Biochemist: A proline sits on a helix in the site we are discussing, on an ArsR family transcriptional regulator from Campylobacteraceae.

The target sequence is: MVLNLTNSLQIYKKLLGEKKVEIIEFLATSPDKYGFINLTIDEICKATNSSKPTVIDTLALLRKKGVMKRIKNGVYKLTL

The starting design, an 86-residue minibinder, is: SEEEEEEEDGAEGVVKNEDDYENFTELLKEFFKDIKENGKYEGKILKKIIKRIKNPEGRKFFEEYAKDNGADDLKEFVFAEAKKMS

This is the structural model for those sequences.
């Protein structure tokens, strides 16, 4: 069975809010060839046109759910 | 003799790194939740918020947080309380 990705995206937007989904999508495409996301908080804010509180809250959510870890400030890795 | 050491910790309200911003977000969530749901707040939590907004980066973060949550009245309340403590 093939899932309707448009419906899934709309569900995620309703559960999380459109801005958090945008941030998550950006982070999902950001890993380098070694699997690391090398971005500061300010760089993420600028790239997604998001407030710092929203970015911080989104990063904290991803870490709390175990789908991302912070190696150090500005270096993250998805743990899917 | 006297010994003067400057400590950078939550007591000084330092808001510099991601952990500081995460800790500040948790304080703000607890504060706003308590007021929204219960009409009350802990003075200890308010004091911790006020220490952080004395830092320009902390104040900017707080203002953005309040704007994101449509909470200008709570923002003005916190600024008024901070003035009393200054």
């Amino acid at each position: 069975m093939v899932l309707n990705l448009t419906n899934s995206l709309q569900i995620y937007k309703k559960l999380l809010g459109e801005k958090k989904v945008e941030i998550i999508e950006f982070l999902a495409t950001s890993p380098d060839k070694y699997g690391f996301i090398n971005l500061t908080i300010d760089e993420i804010c600028k790239a997604t046109n998001s407030s710092k509180p929203t970015v911080i809250d989104t990063l904290a959510l991803l870490r709390k759910k175990g789908v991302m870890k912070r190696i150090k400030n500005g270096v993250y890795k998805l743990t899917l | 003799s006297e010994e003067e050491e400057e400590e950078e910790d939550g007591a000084e309200g330092v808001v510099k790194n991601e952990d500081d911003y995460e800790n500040f977000t948790e304080l703000l969530k607890e504060f706003f939740k308590d007021i929204k749901e219960n009409g009350k707040y802990e003075g200890k939590i308010l004091k911790k918020i006020i220490k952080r907004i004395k830092n320009p980066e902390g104040r900017k973060f707080f203002e953005e947080y309040a704007k994101d949550n449509g909470a200008d009245d709570l923002k003005e309340f916190v600024f008024a309380e901070a003035k009393k403590m200054s």

How do they meet?

Structural biologist: The structures and every effect on binding are computed predictions, not measurements. That proline, the target's P53, lies against F61, E64 and Y65 of binder helix 3, while the binder's D68 hydrogen-bonds to target S51 and T54. From binder helix 1, E18 and D19 form salt bridges with target R70, E22 with R63, and K29 with D57, and Y21 rests on target K52 and I56. Each variant is compared with the template, meaning the best design so far.

Biochemist: Summarise what D19→E + Y65→R does to binding.

Structural biologist: Greatly reduced binding is predicted. In the template, D19 pairs with target R70 and Y65 covers target P53. The variant cannot be placed reliably, so its contacts offer no explanation, and neither edit can be singled out.

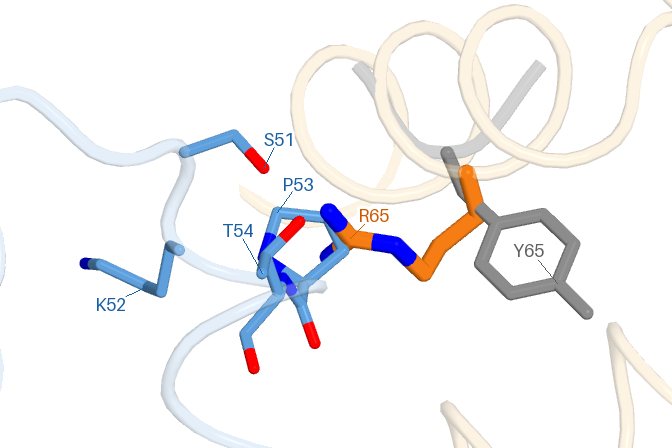
Y65→R near target S51, K52, P53 and T54, with the variant laid onto the earlier design's pose, the old side chain gray, the new one orange and target residues blue. Each close-up shows one of several predicted models, with close polar atoms joined by dashes; the text counts only contacts that most of the models share.

Biochemist: If E18→T + D19→E were the only difference from the template, would binding remain the same?

Structural biologist: No, it is predicted to fall sharply. E18 lies against target I41, R70 and Y76, with a salt bridge to R70 and a hydrogen bond to Y76. Threonine only grazes target I41 and N73, and E19 hardly reaches R70. Losing the charge pairing with that arginine is a likely cause.

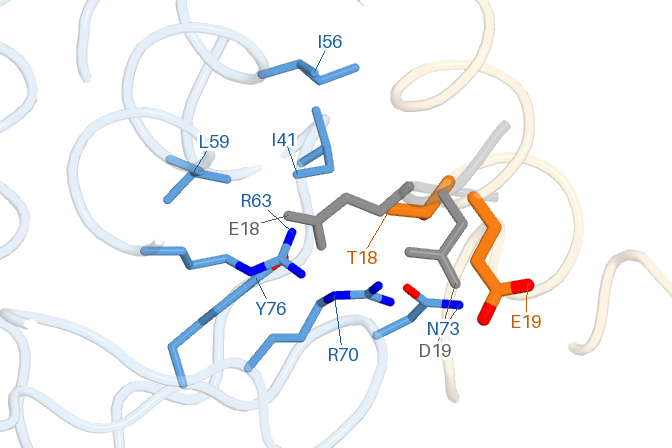
E18→T + D19→E with target I41, R70, N73 and Y76.

Biochemist: Is N55→Q + E64→D likely to hurt the interaction?

Structural biologist: No, it is predicted to help, and this variant becomes the template. Binder loop position 55 has no lasting target contact with either side chain, and the shorter D64 rests on target P53 as E64 does. These contacts don't explain the gain or show which edit supplies it.

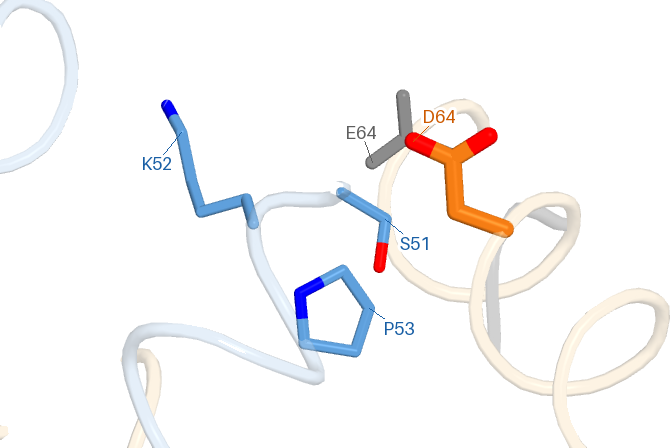
E64→D beside target S51, K52 and P53.

Biochemist: What is the consequence of D64→F?

Structural biologist: Reduced binding, by the prediction. The ring keeps contact with target P53 and adds S51, so more contact need not be better. A small polar side chain may suit this spot more than a bulky hydrophobic one.

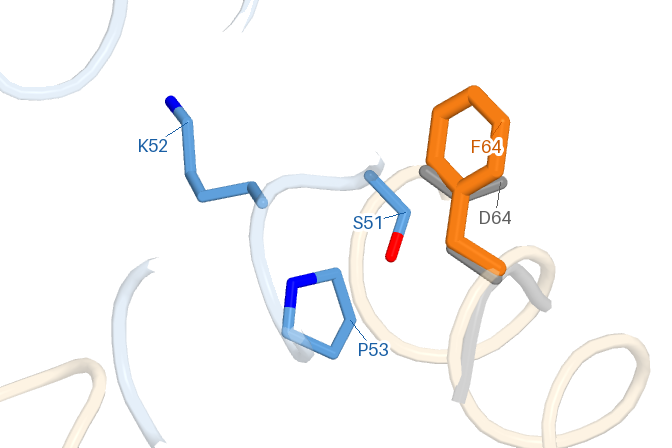
D64→F beside target S51, K52 and P53.

Biochemist: With D73→E alone, would binding stay the same?

Structural biologist: Yes, it is expected to stay about level. This position in binder helix 4 keeps its charge, and neither acid makes sustained contact with the target. The template retains D73.

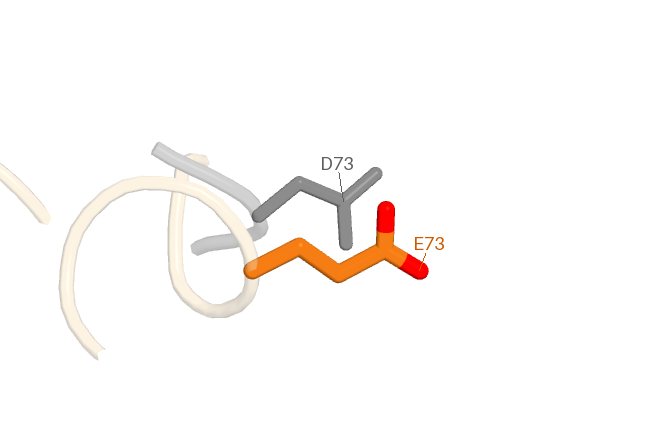
D73→E, with no target residue close enough to be drawn.

Biochemist: Would E18→D + Y65→I harm the interaction?

Structural biologist: Yes, the predicted harm is large, and no dependable bound arrangement emerges. Aspartate may be too short to reach target R70 and Y76 as E18 does, and isoleucine lacks the flat ring that Y65 offers target P53. Either edit could be responsible.

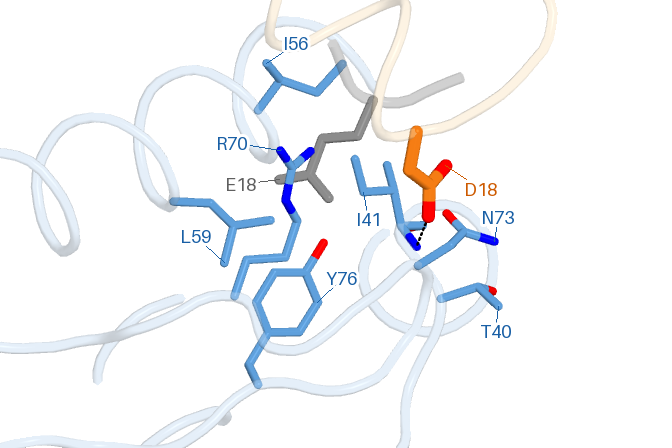
E18→D with target I41, R70, N73 and Y76.

Biochemist: Sum up the effect of Y65→F.

Structural biologist: Essentially unaltered binding is predicted. Phenylalanine sits against target P53 just as tyrosine does, which suggests that the hydroxyl adds little. Aromatic faces generally stack well on proline rings. The template keeps Y65.

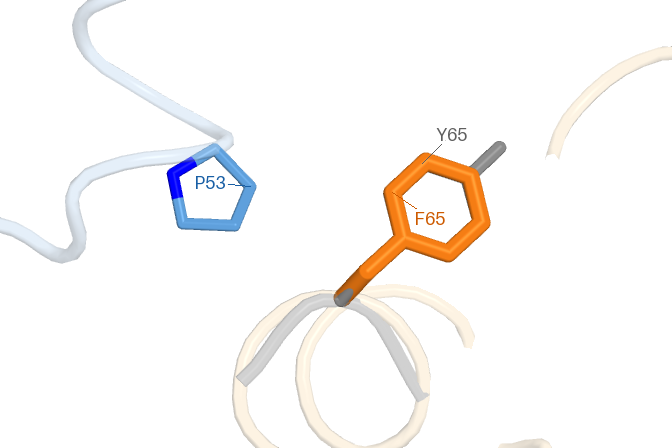
Y65→F beside target P53.

Biochemist: If only E18→S + F61→Y changed, would binding hold steady?

Structural biologist: No, computed binding drops steeply. Serine hydrogen-bonds to target R70 but gives up the salt bridge, the bond to Y76 and the close fit against I41. Y61 touches target K52, P53 and I56 as F61 does. That points toward position 18, although the added hydroxyl at 61 could also cost something.

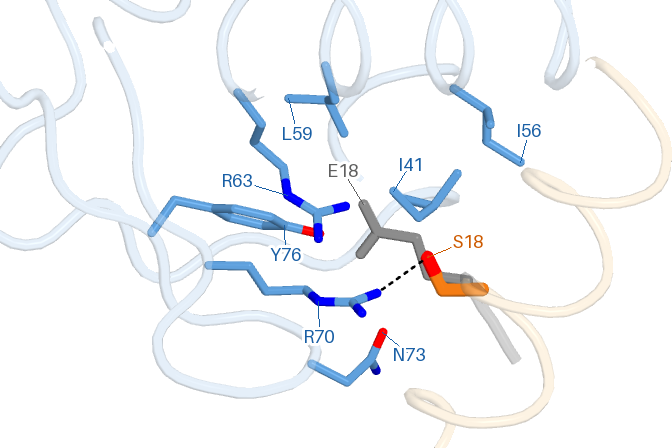
E18→S with target I41, R70 and Y76.

Biochemist: Is Y21→D + Y65→F likely to weaken the interaction?

Structural biologist: Yes, severely, according to the prediction. In this template, Y21 lies along target K52 and I56 and hydrogen-bonds to K52. D21 makes a salt bridge with K52 and still touches I56, F65 stays on P53, and binder E18 gains contact with target N73. Since Y65→F alone is about neutral, the loss probably comes from position 21, where a charge pair seems a poor substitute for the ring.

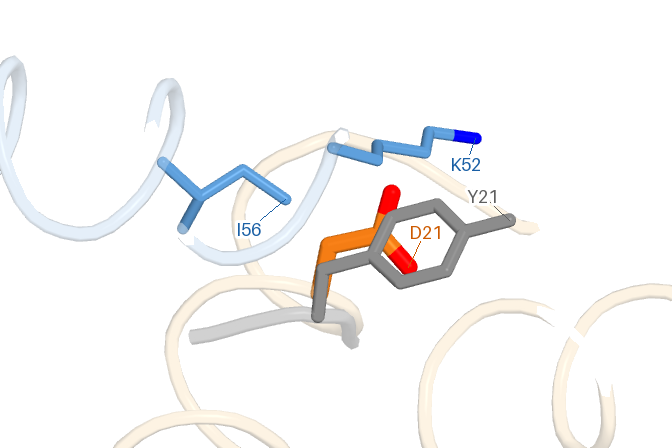
Y21→D beside target K52 and I56.

Biochemist: What does N17→Y + E22→R mean for binding?

Structural biologist: Much weaker predicted binding. In a binder loop, N17 just brushes target N73, whereas Y17 hydrogen-bonds to target K52. R22 contacts target A60, but replaces the salt bridge to R63 with a positive charge close to that arginine. Repulsion is a plausible cause, though neither edit is isolated.

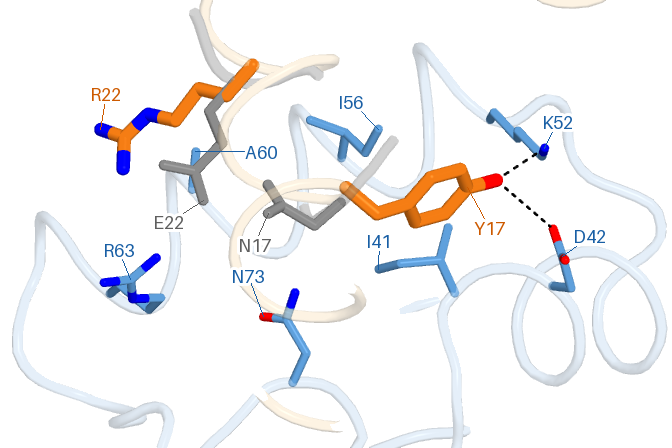
N17→Y + E22→R with target K52, A60, R63 and N73.

Biochemist: Would binding be the same with E18→Q + E22→V?

Structural biologist: No, it is expected to decrease greatly. The edits remove the charges that pair with target R70 and R63, which may leave binder helix 1 poorly anchored. The variant's position on the target is too uncertain to describe new contacts.

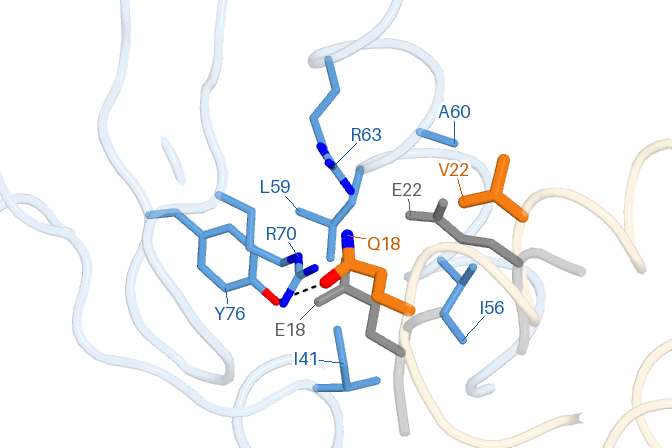
E18→Q + E22→V with target I56, R63, R70 and Y76.

Biochemist: Does E18→N hurt the interaction?

Structural biologist: Yes, this edit alone brings a large predicted loss, with no trustworthy placement of the binder. Asparagine is neutral and shorter than glutamate, so it probably cannot reproduce the contacts with target I41, R70 and Y76.

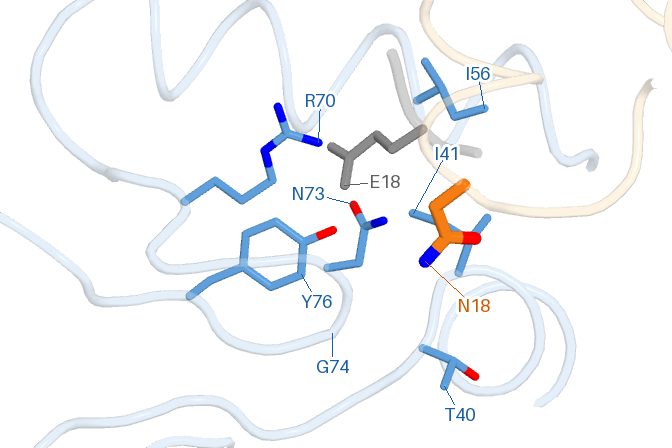
E18→N with target I41, R70, N73 and Y76.

Biochemist: Summarise the consequence of D68→S.

Structural biologist: Strongly reduced binding is predicted. D68 hydrogen-bonds to target S51 and T54, while serine only skims them. A carboxylate is a good acceptor for such hydroxyl-bearing residues, and serine probably lacks the reach and charge to secure this part of binder helix 3.

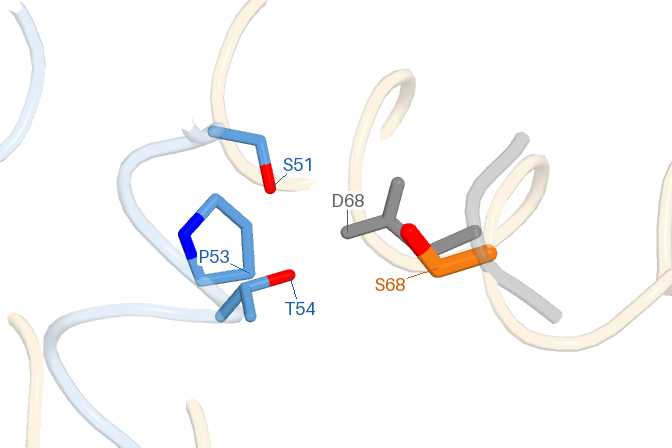
D68→S beside target S51, P53 and T54.

Biochemist: If Y21→F were the sole edit, would binding be unchanged?

Structural biologist: No, modelled binding decreases. The ring still lies against target K52 and I56, but the hydrogen bond to K52 is gone. Here the tyrosine hydroxyl appears useful, unlike the one at binder position 65.

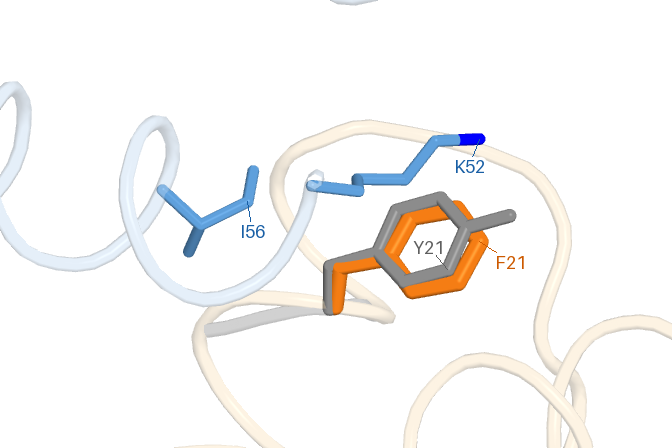
Y21→F beside target K52 and I56.

Biochemist: Is D34→N likely to do any harm?

Structural biologist: No, the predicted interaction stays about the same. Although position 34 belongs to binder helix 1, neither side chain engages the target consistently, so its charge seems dispensable. D34 stays in the template.

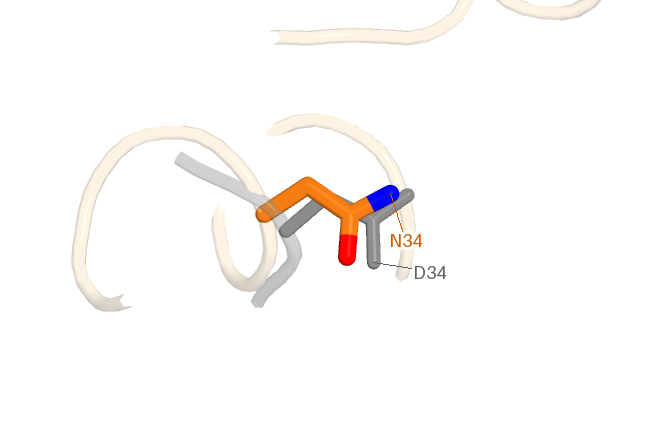
D34→N, with no target residue near enough to be shown.

Biochemist: What is the effect of T25→L?

Structural biologist: Enhanced binding is predicted, and this variant becomes the template. On binder helix 1, T25 scarcely reaches target I56 and D57, whereas leucine settles against both. The longer nonpolar side chain probably fills a gap and buries more of the hydrophobic I56.

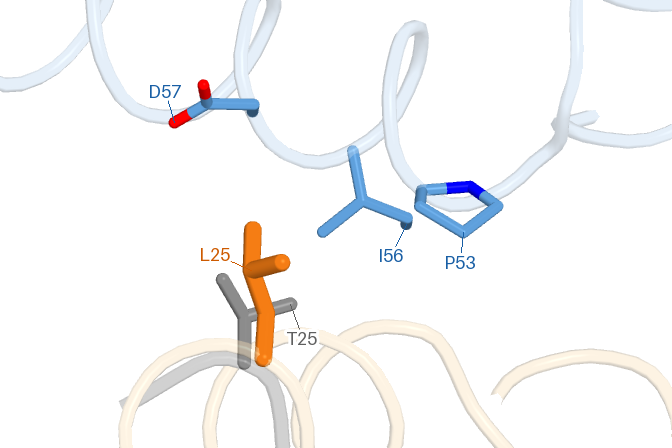
T25→L beside target P53, I56 and D57.

Biochemist: With E18→Q + F61→Y as the only difference, would binding remain the same?

Structural biologist: No, it is predicted to decrease. Q18 still lies against target I41 and R70 and hydrogen-bonds to R70 and Y76, but has no salt bridge. Y61 keeps the contacts with target K52, P53 and I56. The loss is milder than with E18→S + F61→Y, perhaps because glutamine preserves glutamate's reach, although the templates differ too.

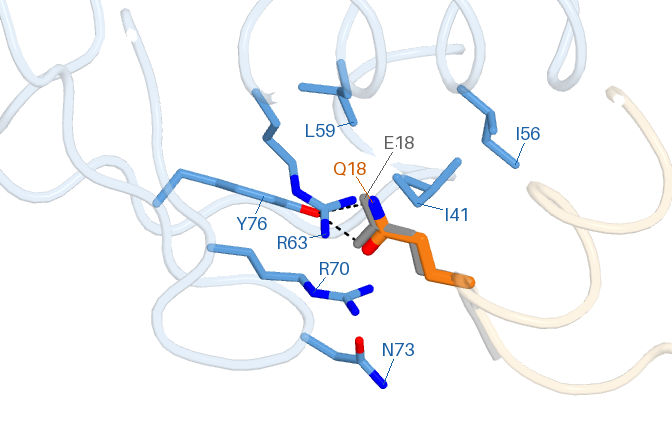
E18→Q with target I41, R70 and Y76.

Biochemist: Would N17→T impair the interaction?

Structural biologist: No, it is expected to stay much the same. Both side chains make only glancing contact with target N73 from the binder loop, so little seems at stake in this swap. The template keeps N17.

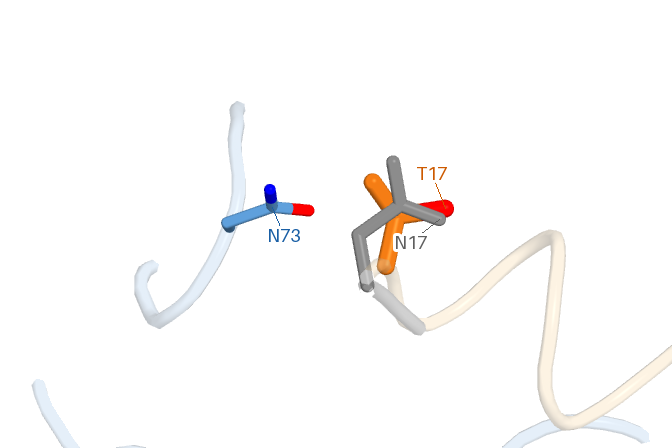
N17→T beside target N73.

Biochemist: Which design is best overall?

Structural biologist: The one carrying T25→L + N55→Q + E64→D, which is predicted to bind far better than the starting design and has a confidently modelled interface.

Its sequence is: SEEEEEEEDGAEGVVKNEDDYENFLELLKEFFKDIKENGKYEGKILKKIIKRIKQPEGRKFFEDYAKDNGADDLKEFVFAEAKKMS

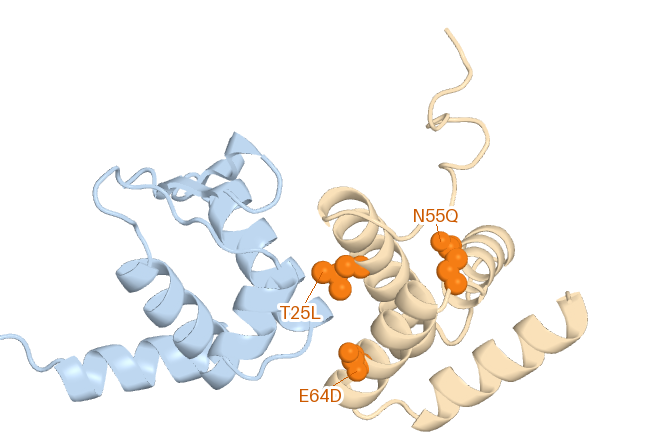
The whole final complex, with the target pale blue, the binder pale orange and the side chains that differ from the start as orange spheres.

Biochemist: What does this target want from a binder?

Structural biologist: The predictions favor nonpolar cover over target P53 and I56, surrounded by matched charges and hydrogen bonds. On binder helix 1, they favor glutamate at 18, with the length and charge to engage target R70 and Y76, tyrosine at 21 for both ring and hydroxyl, and leucine at 25 against target I56 and D57. Binder D19, E22 and K29 pair with target R70, R63 and D57 respectively, though no variant isolates their contributions.

On binder helix 3, the favored design sets F61 and an aromatic at 65, either tyrosine or phenylalanine, against target P53. It has a small acid at 64 beside target S51 and P53, and aspartate at 68 to bond with S51 and T54.

The predictions argue against shortening or neutralising binder E18, stripping Y21 of its ring or hydroxyl, and using serine at 68 or phenylalanine at 64. A positive charge facing target R63 is probably also best avoided. Conservative edits at binder positions 17, 34 and 73 make little predicted difference.